Our starting design is a nanobody that sits against a largely nonpolar patch on its target, a bacterial ABM domain-containing protein.

Here is the target: MIITVARVTDLDRFLEIFRTLGAEKRGEHGCRSARVYIDPDDAQRVWSIFDWDEKDYAGFLLDPEIPAIARQLALQGPPVHVDAAIELEA

And here is the starting nanobody: EVQLVESGGGLVQAGGSLRLSCVASGIGANLNGMAWYRQPPGNERDWVATILGDRIKYADSVKGRFTVSRDNAKNTLYLQMNSLEPEDTATYYCWDVRRFIWGQGTLVTVSS

Folding the sequences together gives this model.
């Protein structure tokens, strides 16, 4: 599971690219699903949750086409990859 | 805020060498996943090389001539360019693959 947090300048534009060009590229690299959540305290902060193996995500990051897609996402700053502090069985 | 600044560009004769640097600065700056791109005059940016963890990949056009390395103590990414050819003329940019940040670029001109 991969989690990223980013601020966006235009949520509609972000979601448009996220579900089109972004989805195509994620699918090429084995992403199984994606969910976007809007931060309740900041309407321009999005949390993206991906069902994605770390190995396949690393392959995605190596893809040279990513910068052209990222340019279109209306990001207000760098996304942050969020790691689990703890993992428990219930 | 993470910022990337390239340097080391200049004029060089064909067959020559240059080393480019990309310094990452700011809170959270690191070199965990970095890439080099280049933009020839009047053209789109082309991928040159990517380093992610222990993996390094190169575009076919630069394999054997260019080497990517990093010095984590200095937060500096390097591109060693050998056997330069006129078609290597471009503005070279570093890119943070996780943060989607570009540097401002450094111009390399290779004269025949």
């Amino acid at each position: 599971m991969i989690i990223t947090v980013a601020r966006v300048t235009d949520l509609d534009r972000f979601l448009e690219i996220f579900r089109t060009l972004g989805a195509e590229k994620r699918g090429e690299h084995g992403c199984r699903s994606a969910r976007v959540y809007i931060d309740p305290d900041d309407a321009q902060r999005v949390w993206s949750i991906f069902d994605w193996d770390e190995k396949d995500y690393a392959g995605f990051l190596l893809d040279p086409e990513i910068p052209a897609i990222a340019r279109q996402l209306a990001l207000q700053g760098p996304p942050v990859h969020v790691d689990a502090a703890i993992e428990l069985e219930a | 805020e993470v910022q990337l600044v390239e340097s080391g560009g200049g004029l060089v004769q064909a067959g020559g060498s240059l080393r480019l640097s990309c310094v990452a600065s700011g809170i959270g700056a690191n070199l965990n996943g970095m890439a080099w791109y280049r933009q020839p005059p009047g053209n789109e940016r082309d991928w040159v090389a990517t380093i992610l963890g222990d993996r390094i990949k190169y575009a076919d056009s630069v394999k054997g001539r260019f080497t990517v390395s990093r010095d984590n103590a200095k937060n500096t990414l390097y591109l060693q360019m050998n056997s330069l050819e006129p078609e290597d003329t471009a503005t070279y940019y570093c890119w943070d693959v996780r943060r989607f940040i570009w540097g401002q670029g450094t111009l390399v001109t290779v004269s025949s």

Both the structures and their effects on binding are computed, with nothing measured. Numbering runs sequentially along each chain, without an antibody scheme.

The binder's CDR2 loop covers the target's helical Ala58, Leu61 and Leu62. Its CDR3 reaches from Leu61, Ile66, Pro67 and Ala70 to the loop residues Leu75, Pro78, Pro79 and His81. From the binder's framework, Tyr37, Trp47 and Trp102 cradle the target's Pro64 and Pro67, and Tyr37 hydrogen-bonds to the Pro64 backbone. Each trial modifies the best design so far, which we call the template.

We begin with R98L/F100Y in CDR3. Arg98 leans on the target's Leu61 and hydrogen-bonds to its His81, while Phe100 lies among the target's Ile66, Ala70, Leu75 and Pro79. The binder bearing this pair is predicted to engage the target less tightly than the template does. Its position is uncertain, but leucine cannot make that hydrogen bond, and tyrosine may push a hydroxyl into greasy surroundings.

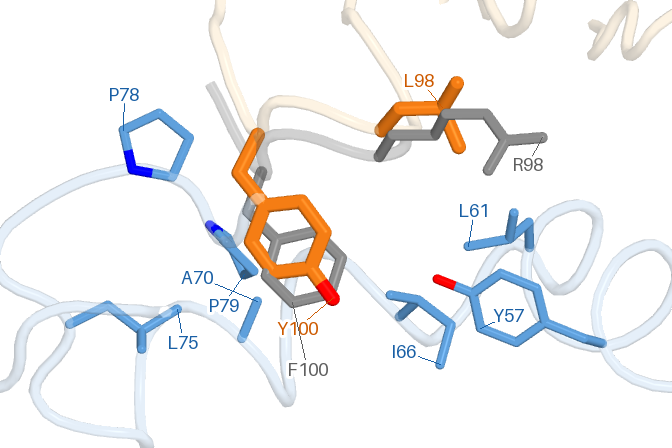
R98L/F100Y near the target's Leu61, Ile66, Ala70 and Pro79, with old side chains gray, new ones orange and target residues blue. Throughout, dashed lines are the polar contacts of just the one model drawn; the discussion ignores those that don't recur across predictions.

Next comes R55F/I101H. Arg55 in CDR2 rests on the target's Leu62, and Ile101 in CDR3 on its Pro78. Under these changes, predicted affinity goes down. No reliable placement emerges. Histidine may be too polar a partner for proline, or the rigid phenyl ring may fit poorly.

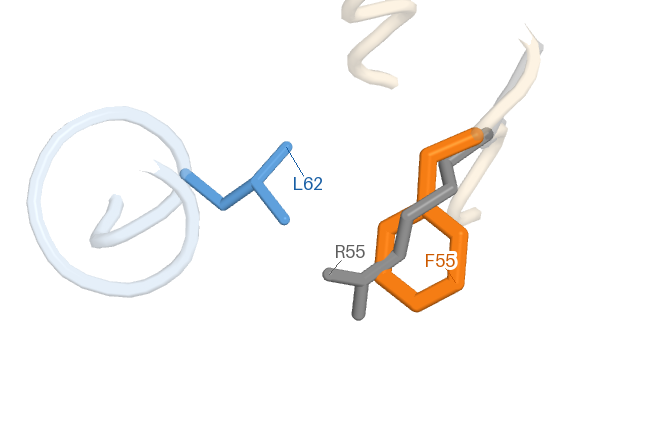
R55F beside the target's Leu62.

Now take L31T/I101M. Leu31 in CDR1 has no lasting contact with the target, and Ile101 meets the target's Pro78. This pair strengthens modelled binding, and the variant becomes the template. Thr31 also stays clear of the target, and Met101 keeps the Pro78 contact. Flexible methionine may settle more comfortably there, but the contacts don't explain the gain.

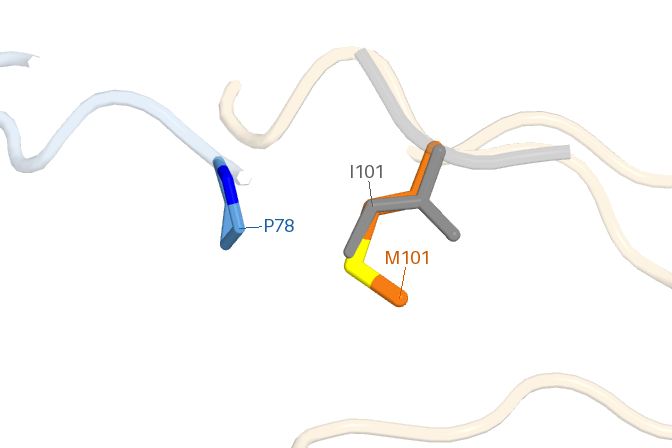
I101M beside the target's Pro78.

In K57M/V97Y, we replace CDR2's Lys57, which touches the target's Leu62, and CDR3's Val97, which in this template touches its Leu61. The prediction is a steep decline from the template. We get no trustworthy arrangement to inspect, though tyrosine plausibly needs more room than valine leaves.

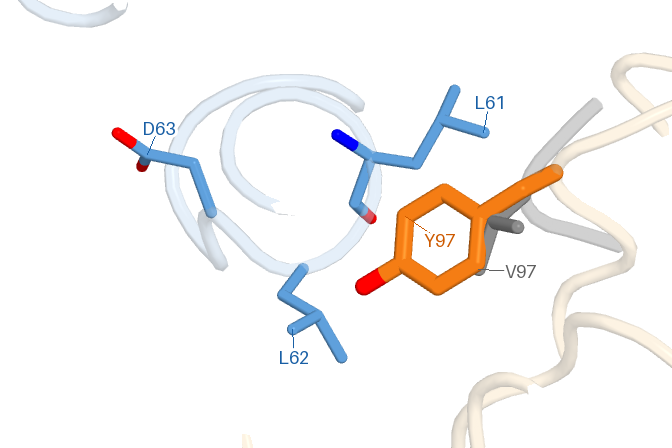
V97Y laid onto the earlier design's pose, near the target's Leu61, Leu62 and Asp63.

With R55M/R99L, two arginines go. The binder's Arg55 now only grazes the target's Lys55, Ala58, Gly59 and Leu62, while Arg99 in CDR3 lies against its Pro78. This binder is expected to hold the target less tightly than the template does. Where it sits is unclear. Arginine can offer a nonpolar stem while keeping its charge in water, and leucine may not reproduce that at 99.

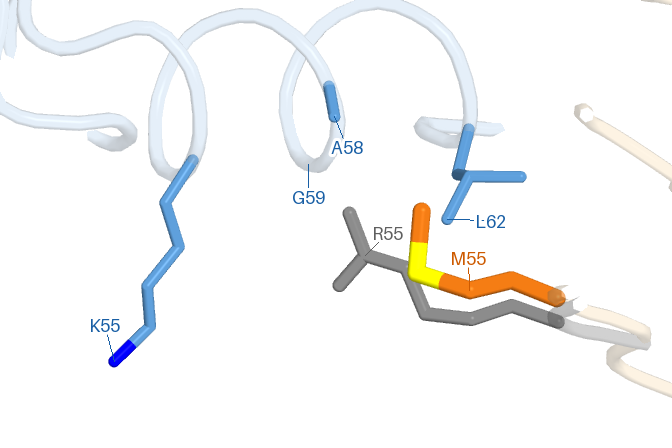
R55M near the target's Lys55, Ala58, Gly59 and Leu62.

R55W/W95L changes the same lightly engaged Arg55 along with the binder's Trp95, which presses against the target's Pro67. Here computed affinity drops sharply, and the model finds no convincing fit. Aromatic faces stack well on proline rings, so losing Trp95 is a reasonable suspect, although the new bulk at 55 could also matter.

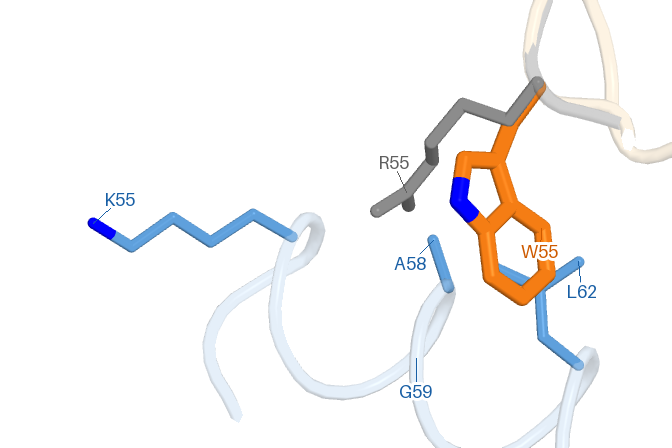
R55W laid onto the earlier design's pose, near the target's Lys55, Ala58, Gly59 and Leu62.

Consider L52M/R99Y. Leu52 in CDR2 nestles among the target's Ala58, Leu61 and Leu62, and Arg99 meets its Pro78. The pair greatly weakens predicted binding and leaves the placement unresolved. Methionine keeps the greasiness but may miss leucine's branched shape, and position 99 again loses its long, charged side chain.

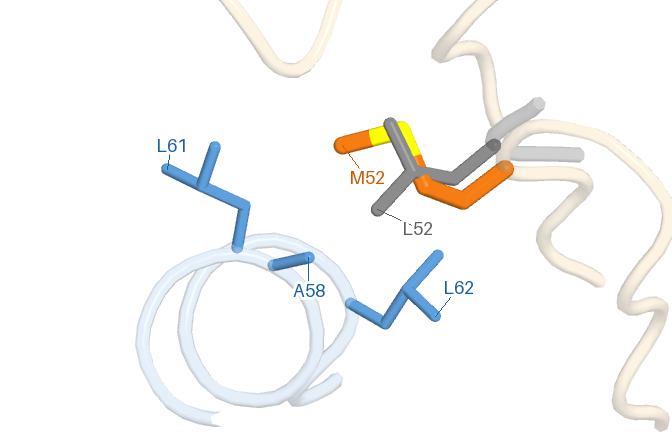
L52M among the target's Ala58, Leu61 and Leu62.

V97S/F100W alters the binder's Val97, next to the target's Leu61, and Phe100, within the target's Ile66, Ala70, Leu75 and Pro79 patch. The computed result falls far short of the template. Without a dependable structure we can only infer that serine gives up nonpolar contact, while tryptophan may overfill its space.

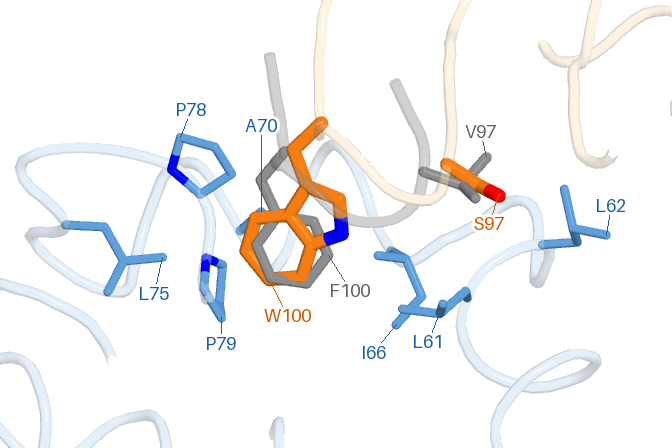
V97S/F100W near the target's Leu61, Ile66, Ala70, Leu75 and Pro79.

V97L/F100L revisits that valine by the target's Leu61 and that phenylalanine by its Ile66, Ala70, Leu75 and Pro79. The resulting binder is predicted to grip much more tightly than the template, and it takes over that role. Leu97 still meets Leu61, Leu100 keeps only Ala70 and Pro79, and the binder's Met101 largely slips off the target's Pro78. So the prediction improves even as contacts are shed. Perhaps a longer side chain at 97 and a smaller one at 100 let CDR3 seat better, but we cannot separate their effects.

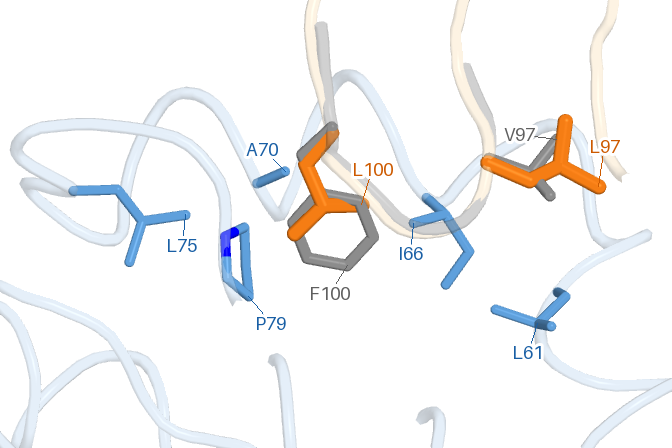
V97L/F100L near the target's Leu61, Ile66, Ala70, Leu75 and Pro79.

We move to L52R/L97I. Both binder leucines touch the target's Leu61, and Leu52 also meets its Ala58 and Leu62. Under this pair, expected affinity goes down steeply, with no settled binding position. Arginine would bring charge into a nonpolar spot, and isoleucine branches closer to the backbone than leucine, which may spoil the fit.

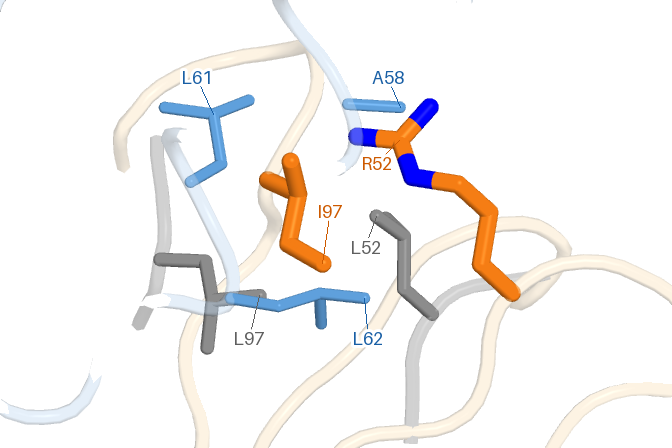
L52R/L97I near the target's Ala58, Leu61 and Leu62.

T50R/L97A replaces CDR2's Thr50, against the target's Leu62, and Leu97, against its Leu61. These changes weaken modelled binding by a wide margin. The complex is poorly defined, but alanine probably cannot reach Leu61, and a long, charged arginine may crowd the place of a compact threonine.

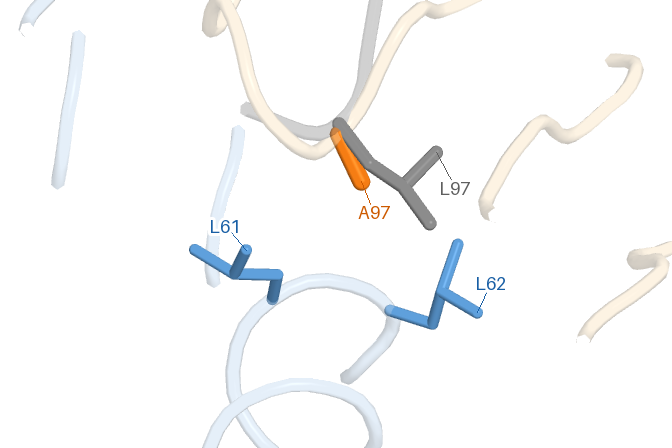
L97A near the target's Leu61 and Leu62.

Then there is L52F/R98I. The binder's Leu52 covers the target's Ala58, Leu61 and Leu62, and Arg98 lies along its Leu61 and His81. The prediction shows a large decline, and no credible pose comes with it. Phenylalanine may be too broad for this stretch of helix, and isoleucine too short to span Leu61 and His81.

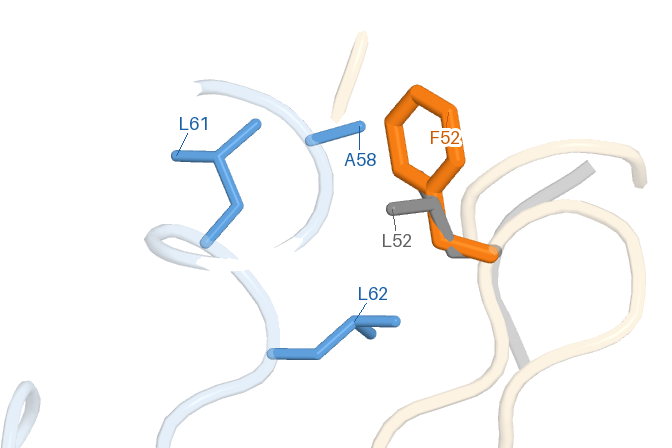
L52F among the target's Ala58, Leu61 and Leu62.

L52D/L100N exchanges the binder's leucine at the target's Ala58, Leu61 and Leu62, and its leucine at the target's Ala70 and Pro79. This variant is predicted to bind far less tightly than the template, and cannot be placed reliably. Both replacements roughly mimic leucine's shape, so the likely cost is stripping water from polar groups that find no partners.

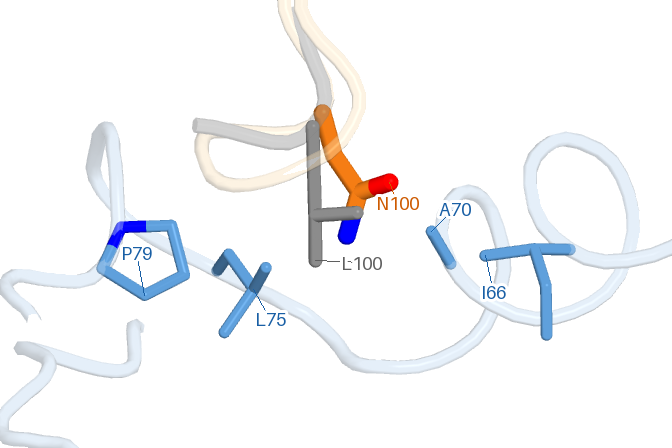
L100N laid onto the earlier design's pose, near the target's Ile66, Ala70, Leu75 and Pro79.

In R55I/R98Y, the binder's Arg55 merely brushes the target's Ala58 and Leu62, and Arg98 meets its Leu61 and His81. Predicted affinity goes up, and we carry both changes forward. Ile55 now sits properly against Leu62, and Tyr98 retains Leu61 and His81. A compact nonpolar group may suit Leu62, and a ring with a polar tip may suit a leucine beside a histidine. Either or both could account for the gain.

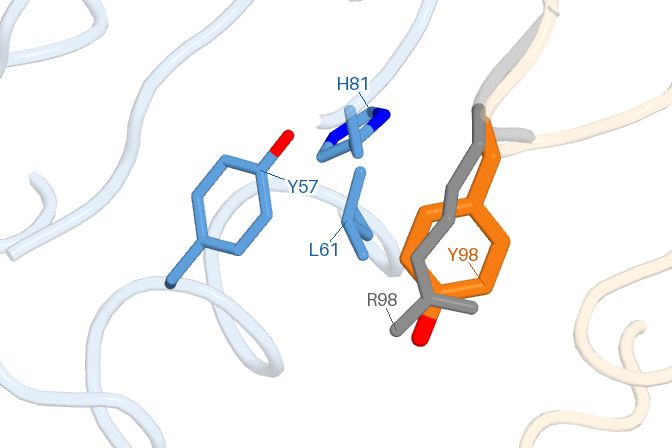
R98Y near the target's Tyr57, Leu61 and His81.

I55V/L97I trims the binder's Ile55, at the target's Leu62, and reshapes Leu97, at its Leu61. The pair markedly weakens computed binding, leaving the pose in doubt. Valine may fall short of Leu62. Isoleucine at 97 has also now appeared in two large losses, suggesting that shape matters there even when size and greasiness are preserved.

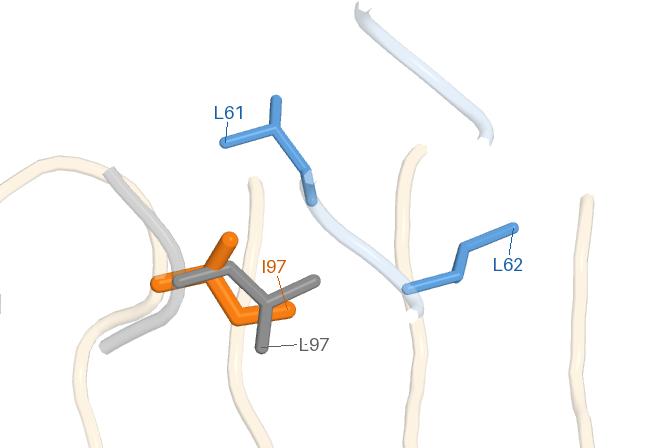
L97I near the target's Leu61 and Leu62.

With L97Y/L100R, we change the CDR3 leucines that meet the target's Leu61 and its Ala70 and Pro79, respectively. The predicted affinity lands far below the template's. No clear arrangement is found, but tyrosine again looks oversized at 97, and arginine offers charge to a nonpolar surface.

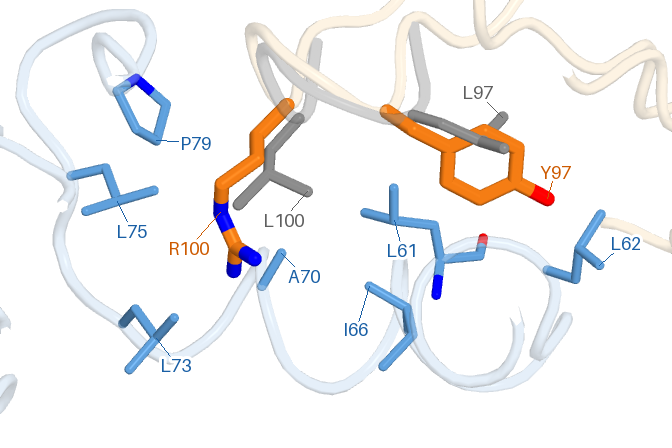
L97Y/L100R laid onto the earlier design's pose, near the target's Leu61, Ile66, Ala70 and Pro79.

Take L52I/Y98M, where the binder's Leu52 touches the target's Ala58, Leu61 and Leu62, and Tyr98 its Leu61 and His81. This binder is expected to engage the target much less tightly than the template does. Its placement is uncertain. Isoleucine shifts the branch point at 52, and methionine, like leucine and isoleucine earlier, may lack the polar end that suits position 98.

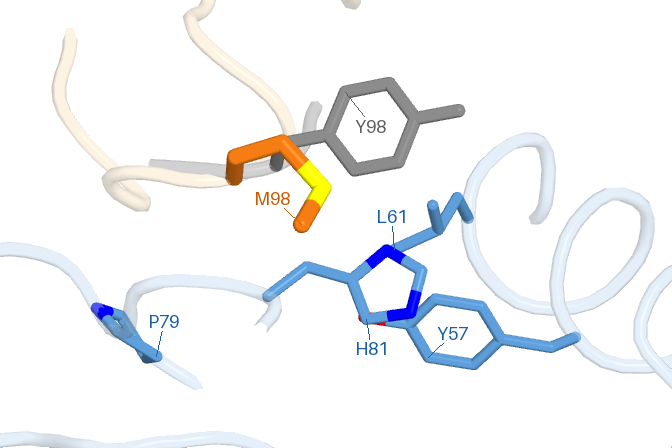
Y98M near the target's Tyr57, Leu61, Pro79 and His81.

Y98S/R99K changes the binder's Tyr98, spanning the target's Leu61 and His81, and Arg99, on its Pro78. Modelled affinity falls a long way. Ser98 loses His81 and only skims the target's Leu61 and Pro79. Lys99 keeps Pro78, and the binder's Leu97 picks up the target's Leu62. The missing ring is the likelier cause, suggesting that 98 needs reach as well as polarity, though lysine may contribute.

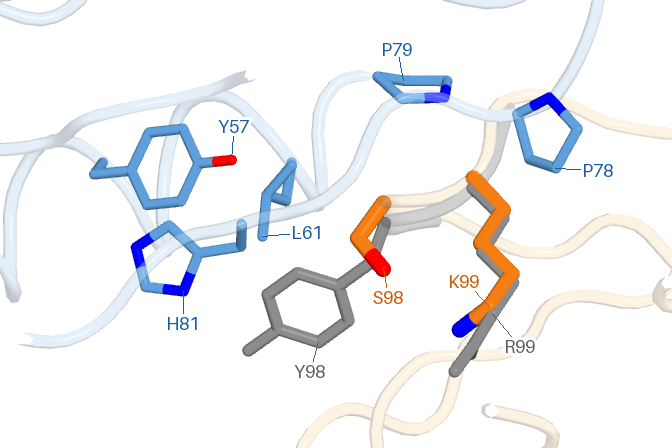
Y98S/R99K near the target's Leu61, Pro78, Pro79 and His81.

L52E/M101S replaces the binder's Leu52, among the target's Ala58, Leu61 and Leu62, and Met101, which hardly reaches its Pro78. These changes severely weaken predicted binding, and the model cannot settle on a complex. Since Met101 makes so little contact, a carboxylate against that nonpolar helix seems the more probable reason.

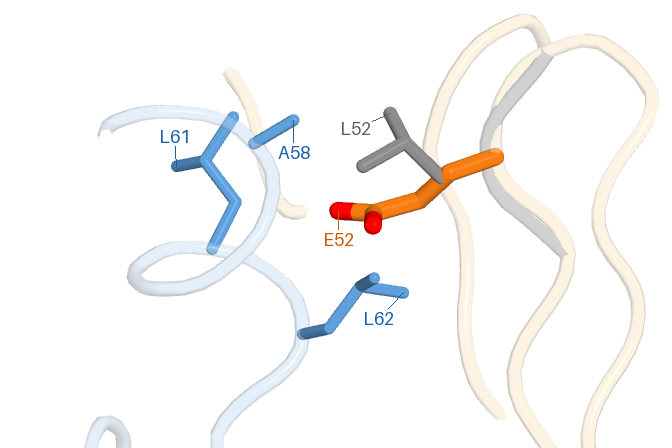
L52E laid onto the earlier design's pose, near the target's Ala58, Leu61 and Leu62.

The best design overall therefore carries L31T/R55I/V97L/R98Y/F100L/I101M. It is predicted to bind far better than the starting nanobody, and its interface is modelled with confidence.

Here is its sequence: EVQLVESGGGLVQAGGSLRLSCVASGIGANTNGMAWYRQPPGNERDWVATILGDIIKYADSVKGRFTVSRDNAKNTLYLQMNSLEPEDTATYYCWDLYRLMWGQGTLVTVSS

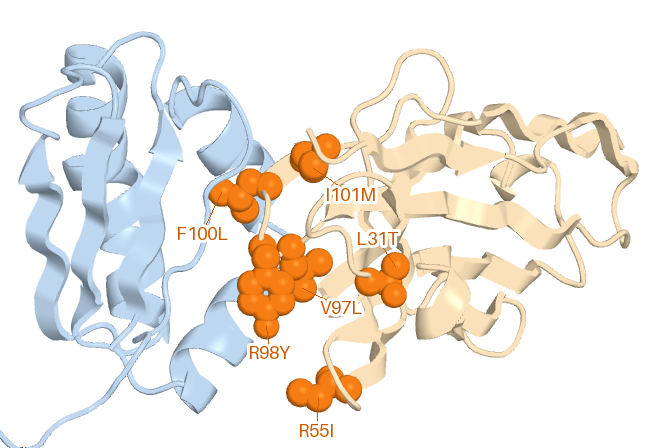
The whole final complex, with the target pale blue, the binder pale orange and side chains that differ from the start as orange spheres.

So what does this target want? Bearing in mind that every change was tested with a partner, the predictions favor closely fitted nonpolar side chains around its Leu61 and Leu62: leucine at binder positions 52 and 97, isoleucine at 55 and a compact threonine at 50. Every variant replacing Leu52 fares far worse in the models, even with methionine or isoleucine. They favor another leucine at 100 for the target's Ala70 and Pro79, tyrosine at 98 to span its Leu61 and His81, and keeping Arg99 against its Pro78.

Around the target's Pro64 and Pro67, the favored design keeps the binder's aromatic Tyr37, Trp47, Trp95 and Trp102, including Tyr37's hydrogen bond to the target backbone, although only Trp95 was varied. The predictions argue against charged or polar groups at 52 and 100, bulky rings at 52, 55, 97 and 100, and small side chains at 97 and 98. Above all, they favor matching shape, since on this surface one greasy side chain does not readily stand in for another.